Designing a minibinder for the TrpR-like protein YerC/YecD

The site on this target, the TrpR-like protein YerC/YecD from Eubacteriales, poses a problem of mixed chemistry. Its largely helical surface sets tyrosine rings among small polar side chains and long charged ones. A binder has to fit this uneven surface while compensating for the water it displaces from the polar groups.

Target sequence: MSRIKVKRSEEMDALFQAILTLKDLDECYAFFSDLLTVQEVSAIAQRMQVARLLAEGNTYESIRRQVPVSSSTITRINTELRYGSGGYQMVLERIYPNQTPSQPSE

Starting design, a helical minibinder of 79 residues: MTERERRRREALRRAREGGEAEKERIINAEAAANQDHIEQIYEDYLRRGDDGDYDEYEARIDAAADAFDRLVEEIDRAD

Computed backbone of the complex, before any changes:
């Protein structure tokens, strides 16, 4: 069963289409700086950092020391990594190809 | 007493008796146990198929996450 929680709508499509037009980091910084507060962008970036650290095999305590997030936030992100839509895994594999835990034969 | 309550009491007892290295080991062990619990919640949801209630599933995940967060806070404060 798919676990895509965000329902399709014209508003959501418009947002994601706008994001899909962004060509580089400069454009991302410009758009997200206008769209969100600094606090909102920082919180989203922290969630990406936690997902990355979990995918690298870091422990909860190690992550708590590196990122100022609650243990419940780490738990929810780990749940999505393991049982979600695959969205975290998809993006992390594209931007951090060495983050996926390697089997010894890899 | 529930299994989860027994684990909480034991974790706090050990955190009070140990130092920071022991607290770290306890938090990591309780995180692993919580993930096992979350896996069971997920498998229960999958097993129900069309009868599954996504809102109930999400509420159970949230409750497990919140309970673990409270335990971590107590461990951090333990002397």
């Amino acid at each position: 069963m798919s676990r895509i929680k965000v329902k399709r709508s014209e508003e959501m499509d418009a947002l994601f289409q706008a994001i899909l037009t962004l060509k580089d980091l400069d454009e991302c910084y410009a758009f997200f700086s206008d769209l969100l507060t600094v606090q909102e962008v920082s919180a989203i970036a922290q969630r990406m950092q936690v997902a990355r650290l979990l995918a690298e095999g870091n422990t909860y305590e190690s992550i708590r020391r590196q990122v100022p997030v609650s243990s419940s936030t780490i738990t929810r992100i780990n749940t999505e990594l393991r049982y979600g839509s695959g969205g975290y895994q998809m993006v992390l594999e594209r931007i951090y190809p060495n983050q996926t835990p390697s089997q010894p034969s890899e | 007493m529930t299994e989860r309550e027994r684990r909480r009491r034991e974790a706090l007892r050990r955190a009070r008796e140990g130092g920071e290295a022991e607290k770290e080991r306890i938090i990591n062990a309780e995180a692993a146990a919580n993930q096992d619990h979350i896996e069971q919640i997920y498998e229960d949801y999958l097993r129900r198929g069309d009868d599954g209630d996504y809102d109930e599933y999400e509420a159970r995940i949230d409750a497990a996450a919140d309970a673990f967060d409270r335990l971590v806070e107590e461990i951090d404060r333990a002397d």

Every structure here is modelled, and every effect on binding is a prediction rather than a measurement. Each trial makes one mutation in the parent sequence, meaning the best binder design so far, and only a predicted improvement is carried forward.

Binder Ala31, in helix 2, rests against target Tyr60. Does A31F weaken predicted binding? No, it strengthens it, and Phe31 enters the parent sequence. The ring keeps the contact with Tyr60 and also reaches target Ile74, Thr75 and Asn78. Binder Ile27 and Val72 now touch Tyr60 too, although binder Gln35 loses its hydrogen bond to it. The large nonpolar side chain probably fills space that alanine leaves empty.

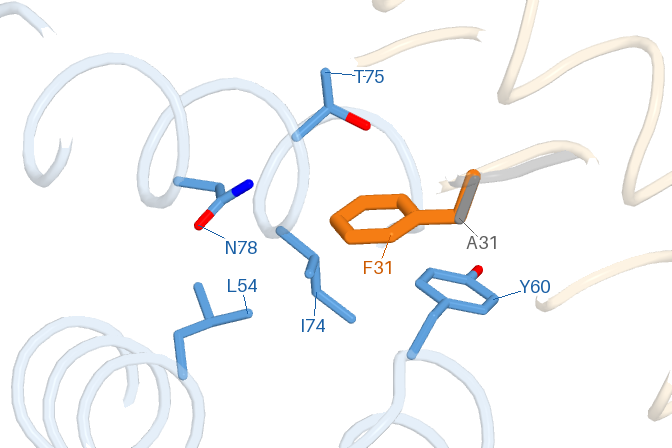
A31F, with the old side chain in gray, the new one in orange, and target Leu54, Tyr60, Ile74, Thr75 and Asn78 in blue. Only one of the repeated predictions is pictured each time, with dashes for its possible hydrogen bonds; the description keeps to bonds found in a majority of the models.

Binder Tyr54, in helix 3, lies against Lys5 in a target loop. How does Y54W affect the bound state? Its predicted stability is about the same, so tyrosine stays. Tryptophan touches target Arg3 as well as Lys5, and binder Glu58 is no longer near the like charge of target Glu80. Extra contact may be worth little on a loop that could be mobile.

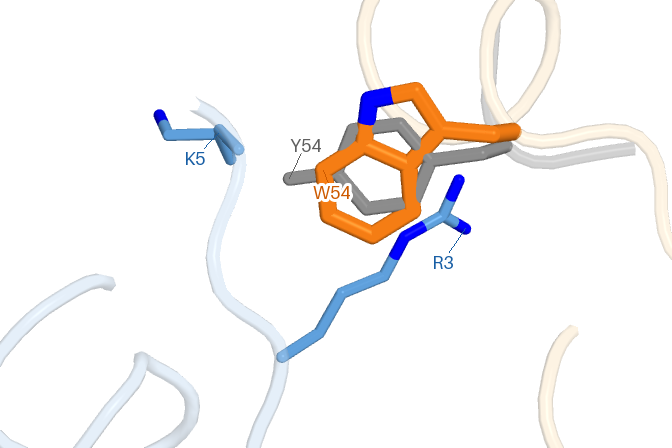
Y54W beside target Arg3 and Lys5.

Binder Tyr57, in helix 3, only grazes target Thr79 and Tyr83. True or false: with Y57I, predicted binding falls below that of the parent sequence? True, and the mutation is dropped. Isoleucine makes no lasting contact with the target. Binder Gln35 and Glu39 gain hydrogen bonds, but binder Ile61 leaves target Thr79, and binder Ala65 and Asp66 lose hold of target Arg76. The tyrosine may help position helix 3 despite touching so little itself.

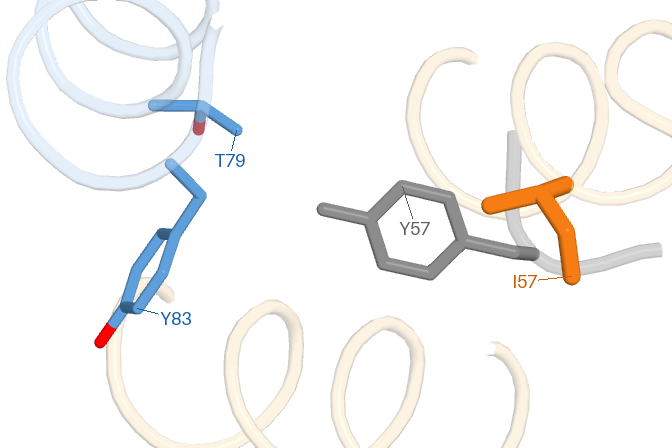
Y57I near target Thr79 and Tyr83.

Binder Asp69, in helix 3, hydrogen-bonds to target Ser71 and sits against both it and Ser72. Is binding tighter, looser or the same with D69N? About the same in the model, so aspartate remains. Asparagine keeps the bond to Ser71 but leaves Ser72, which gains hydrogen bonds from binder Asp66 and the backbone of binder Ala65. A neutral polar group seems able to stand in for the charge.

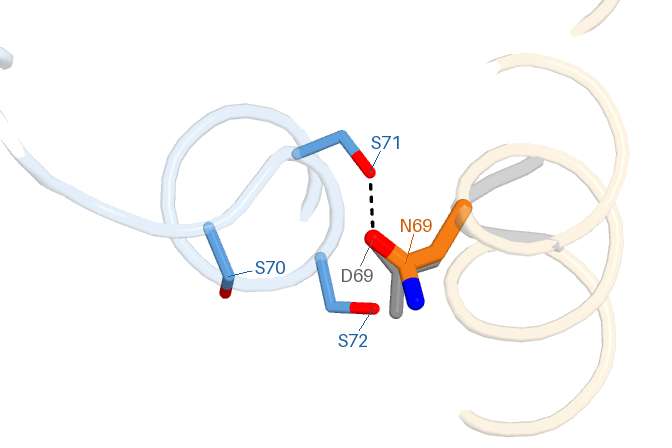
D69N with target Ser70, Ser71 and Ser72.

Binder Gln35, in helix 2, touches and hydrogen-bonds to target Asn78. Does Q35M make a worse binder? No, it is predicted to bind better, and Met35 joins Phe31 in the parent sequence. Methionine gives up the hydrogen bond but lies against both Asn78 and target Arg82. Its flexible, nonpolar chain probably suits the carbon stretches of these residues and costs less to remove from water than an amide.

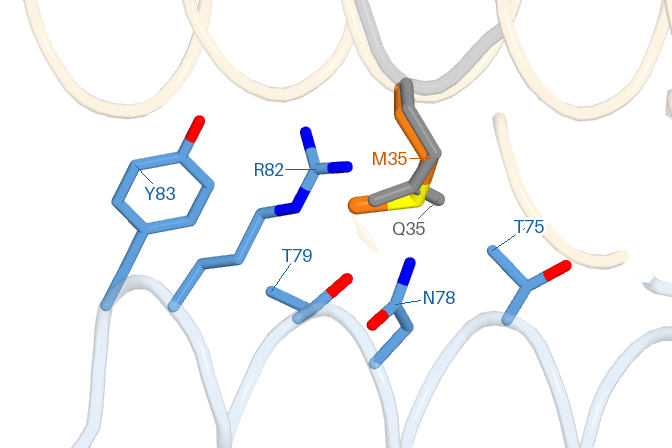
Q35M among target Thr75, Asn78, Thr79, Arg82 and Tyr83.

Binder Leu46, in helix 2, just brushes target Met1. Might L46Q weaken binding? The prediction is roughly equivalent, and leucine is retained. Glutamine finds no steady partner on the target, which suggests that this glancing contact contributes little.

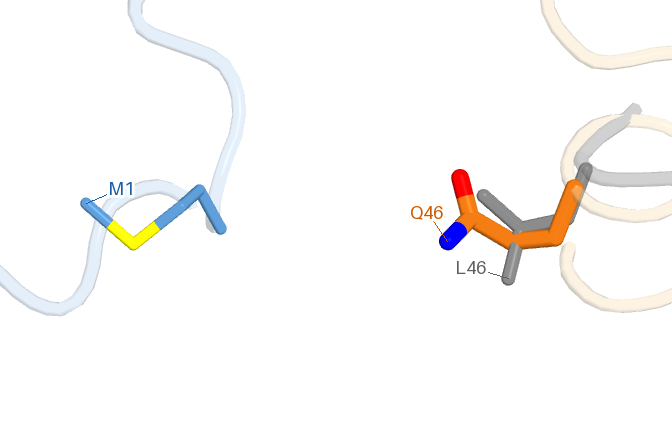
L46Q near target Met1.

Binder Glu39, in helix 2, leans on target Tyr83. What does E39Q do to the complex? Its computed stability hardly changes, and the parent sequence stands. Glutamine leans on the same ring, so the contact probably depends on the shape the two side chains share more than on charge.

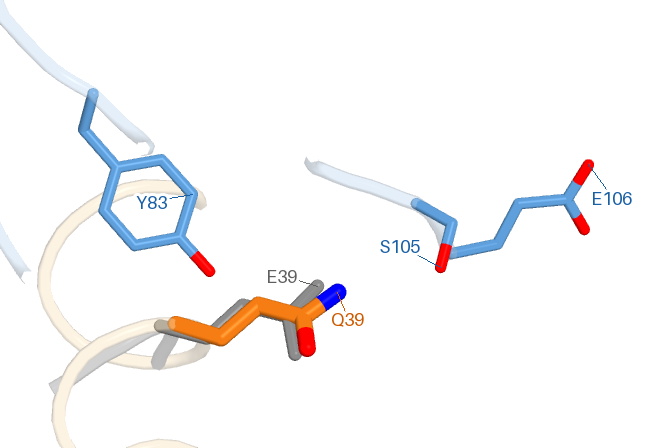
E39Q with target Tyr83, Ser105 and Glu106.

Binder Tyr45, in helix 2, lies along target Arg3 and hydrogen-bonds to it. Is it true that the design binds less well with Y45Q? No, it is expected to bind about as well, and tyrosine stays. Glutamine has no steady target contact, and binder Tyr54 leaves target Lys5, but binder Glu58 gains a salt bridge to Arg3. The target loop may simply be exchanging partners of similar value.

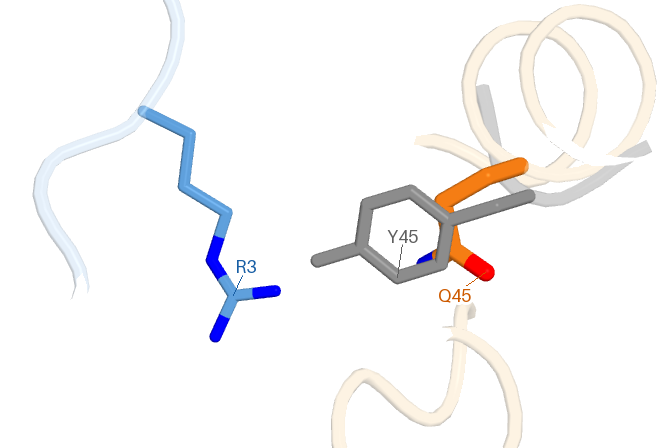
Y45Q beside target Arg3.

Binder Ala65, in helix 3, sits against target Ser72, Thr75 and Arg76. What is the verdict on A65T: tighter, looser or the same? Looser, by prediction, so alanine is kept. Threonine touches Ser72 and Thr75 but not Arg76. Binder Glu58 also loses its salt bridge to target Lys5, and binder Ile61 and Asp69 lose their packing against target Thr79 and Ser71, respectively. The branched side chain probably needs more room than is available and nudges the helix away.

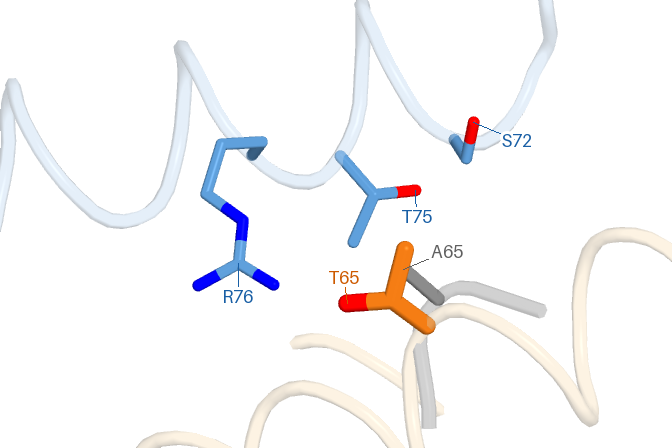
A65T facing target Ser72, Thr75 and Arg76.

In the current parent sequence, binder Tyr54 touches target Arg3 and Lys5. Is the design a poorer binder after Y54R? No, predicted binding is about level, and the mutation is not adopted. Arginine keeps only the Lys5 contact, while binder Asp69 gains a hydrogen bond to the backbone of target Ser71. With tyrosine, tryptophan and arginine faring alike, this position appears tolerant, at least of large side chains.

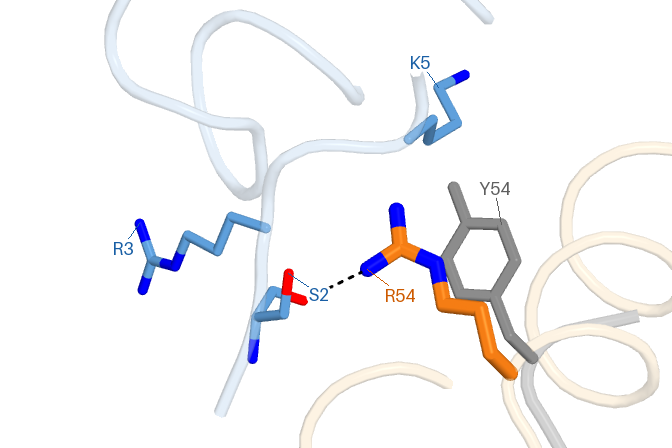
Y54R with target Ser2, Arg3 and Lys5.

Binder Ile27, in helix 2, rests on target Tyr60 and Glu61. Would I27R weaken binding? It is in fact predicted to strengthen it, and Arg27 is carried forward. Arginine keeps both contacts, forms a salt bridge with Glu61 and reaches target Arg64, despite their like charges. Binder Asp69 shifts its hydrogen bond to the backbone of target Ser71. Arginine's carbon chain probably preserves the packing while its tip adds a favorable charge pair.

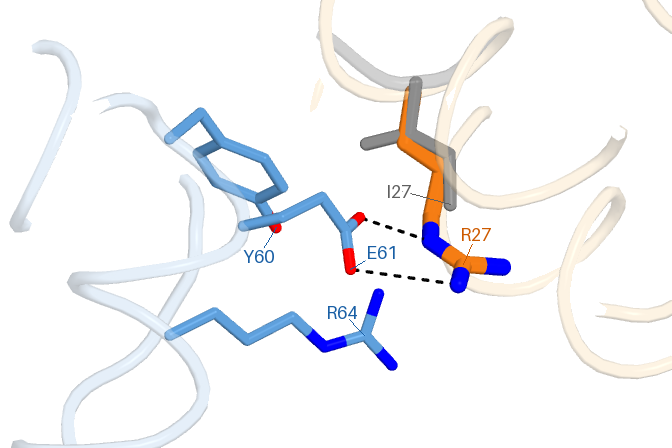
I27R beside target Tyr60, Glu61 and Arg64.

Binder Glu58, in helix 3, forms a salt bridge with target Lys5. How does the bound state respond to E58L? It is essentially as stable in the model, so glutamate remains. Leucine lies against the lysine, and binder Asp69 gains a hydrogen bond to the backbone of target Ser72. Either the salt bridge is worth little or the new contacts make up for it.

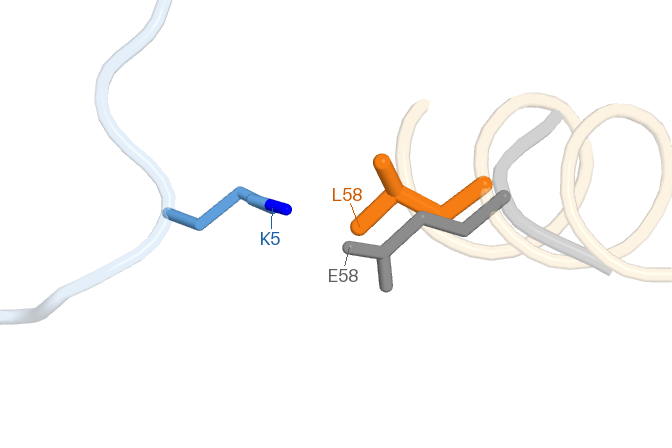
E58L next to target Lys5.

Binder Asn28, in helix 2, hydrogen-bonds to the backbone of target Tyr60 and Glu61 and packs against the latter. True or false: N28D reduces predicted affinity? False, it is about equal, and asparagine stays. Aspartate keeps these contacts while bringing a negative charge close to Glu61. The backbone bonds, which either side chain can accept, may matter more than that repulsion.

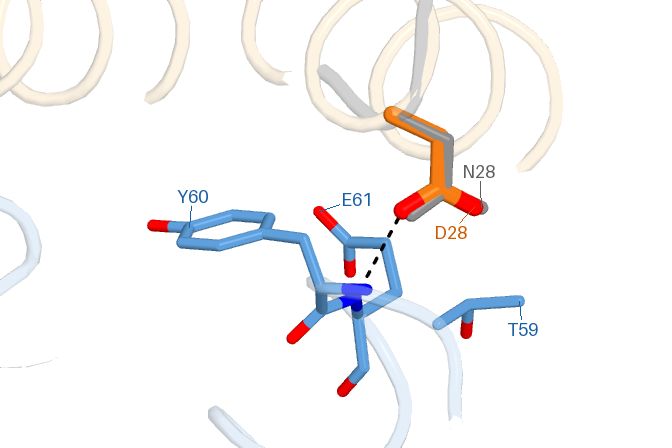
N28D with target Thr59, Tyr60 and Glu61.

Binder Ile38, in helix 2, presses against target Thr79 and Tyr83. Does I38S tighten binding, loosen it or leave it alone? Predicted binding is far looser, and isoleucine is retained. Serine scarcely reaches Thr79 and loses Tyr83, while target Thr75 trades contact with binder Ala65 for binder Phe68. The small polar side chain probably leaves a gap where nonpolar bulk holds the surfaces together.

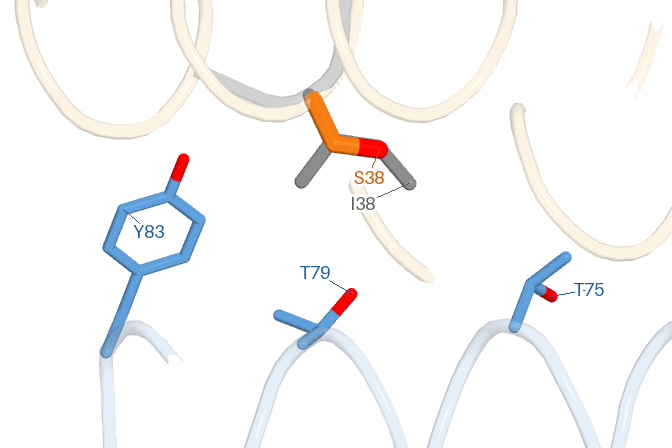
I38S facing target Thr75, Thr79 and Tyr83.

Binder Asp62, in helix 3, makes a salt bridge with target Arg76. Does the design bind worse after D62V? No, about the same in the model, so the parent sequence is unchanged. Valine rests against Arg76, and binder Asp66 gains a hydrogen bond to target Ser72. These contacts may offset the lost charge pair.

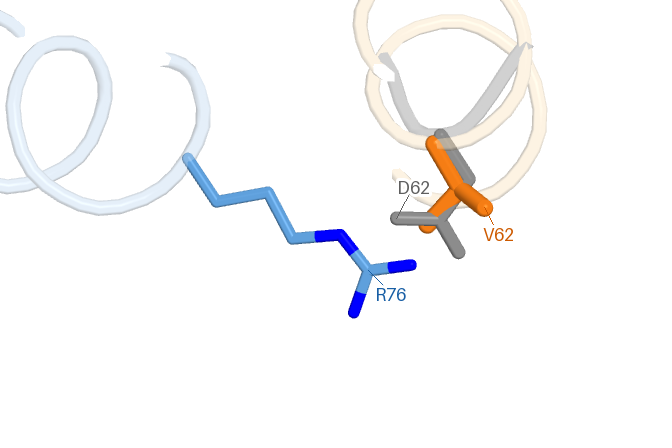
D62V beside target Arg76.

Might D62Y, which puts a ring in place of that same salt-bridging aspartate, give a weaker binder? The prediction is again about equivalent, and aspartate stays. Tyrosine lies against target Arg76, which loses its contact with binder Ala65. There seems to be room for a large side chain here, but no net reward.

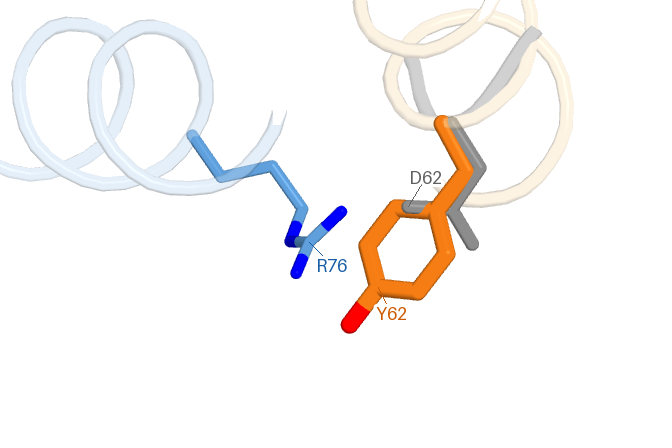
D62Y beside target Arg76.

D62G removes the binder side chain that pairs with target Arg76 from this position altogether. What is its impact on the bound state? Predicted stability is much the same, and glycine is not adopted. It makes almost no contact with Arg76. Binder Asp66 gains a hydrogen bond to target Ser72, and binder Glu58 comes near the like charge of target Glu80. Taken together, the substitutions suggest that this salt bridge is dispensable, perhaps because Asp66 also pairs with Arg76.

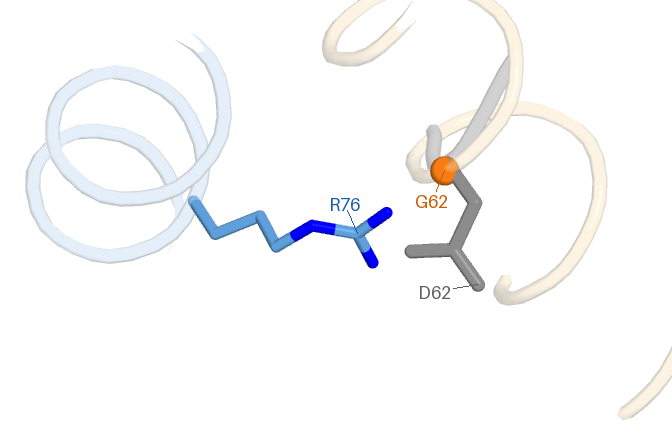
D62G beside target Arg76.

Binder Glu24, in helix 2, touches target Glu61, placing negative charges close together. Is it true that E24A binds less well than the parent sequence? No, computed binding is about as good, and glutamate remains. Alanine still touches Glu61, but binder Glu20 now lies near that residue, so one repulsion may just replace another.

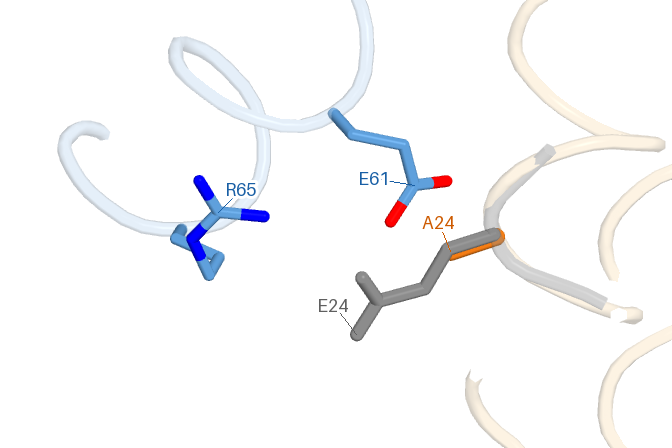
E24A with target Glu61 and Arg65.

Binder Arg27 lies against target Tyr60, Glu61 and Arg64, with a salt bridge to Glu61. Is binding tighter, looser or the same with R27D? It is predicted to be looser, so arginine is kept. Aspartate still touches Tyr60 and Glu61 and forms a salt bridge with Arg64, but both it and binder Asp76 now sit near the negative charge of Glu61. Binder Asp69 also loses its packing and backbone bond with target Ser71, bonding to the side chain instead. The order of arginine, then isoleucine, then aspartate suggests that complementing Glu61 matters more here than complementing Arg64, though side-chain length may also contribute.

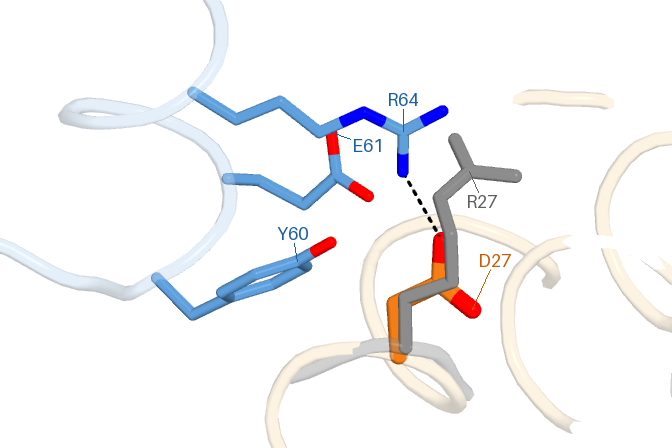
R27D beside target Tyr60, Glu61 and Arg64.

The best design overall carries A31F, Q35M and I27R, all in helix 2. It is predicted to bind far better than the starting design, and its interface is modelled with confidence.

Final sequence: MTERERRRREALRRAREGGEAEKERIRNAEFAANMDHIEQIYEDYLRRGDDGDYDEYEARIDAAADAFDRLVEEIDRAD

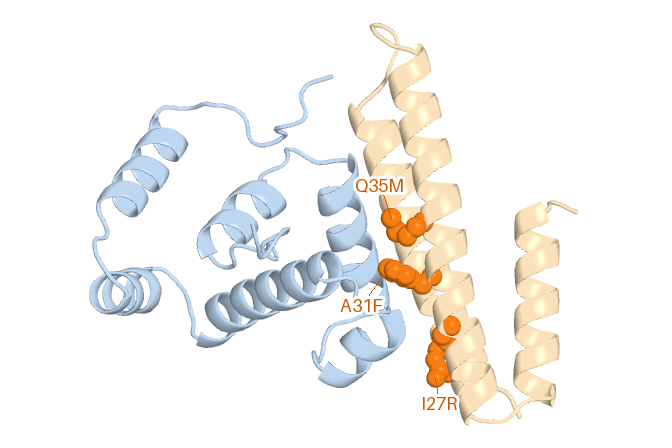
The whole final complex, with the target in pale blue, the binder in pale orange, and the side chains changed by I27R, A31F and Q35M as orange spheres.

The predictions favor a binder whose helix 2 lays substantial side chains along the target's helical face. Position 27 does best with a long, positive residue that pairs with target Glu61, and position 31 with an aromatic ring against target Tyr60, Ile74, Thr75 and Asn78. Position 35 favors a flexible nonpolar chain across target Asn78 and Arg82, and position 38 nonpolar bulk against target Thr79 and Tyr83. On binder helix 3, the predictions favor a small residue at 65 and keeping the tyrosine at 57, which may support the interface indirectly.

The changes to avoid are a small polar residue at binder position 38, above all, along with threonine at 65, isoleucine at 57 and aspartate at 27. Binder positions 28 and 69 accept either asparagine or aspartate, with hydrogen bonding preserved. The substitutions tried at 24, 39, 45, 46, 54, 58 and 62 leave predicted binding about the same, even where they remove a salt bridge. On this target, close packing against the helices appears to count for more than most individual charge pairs.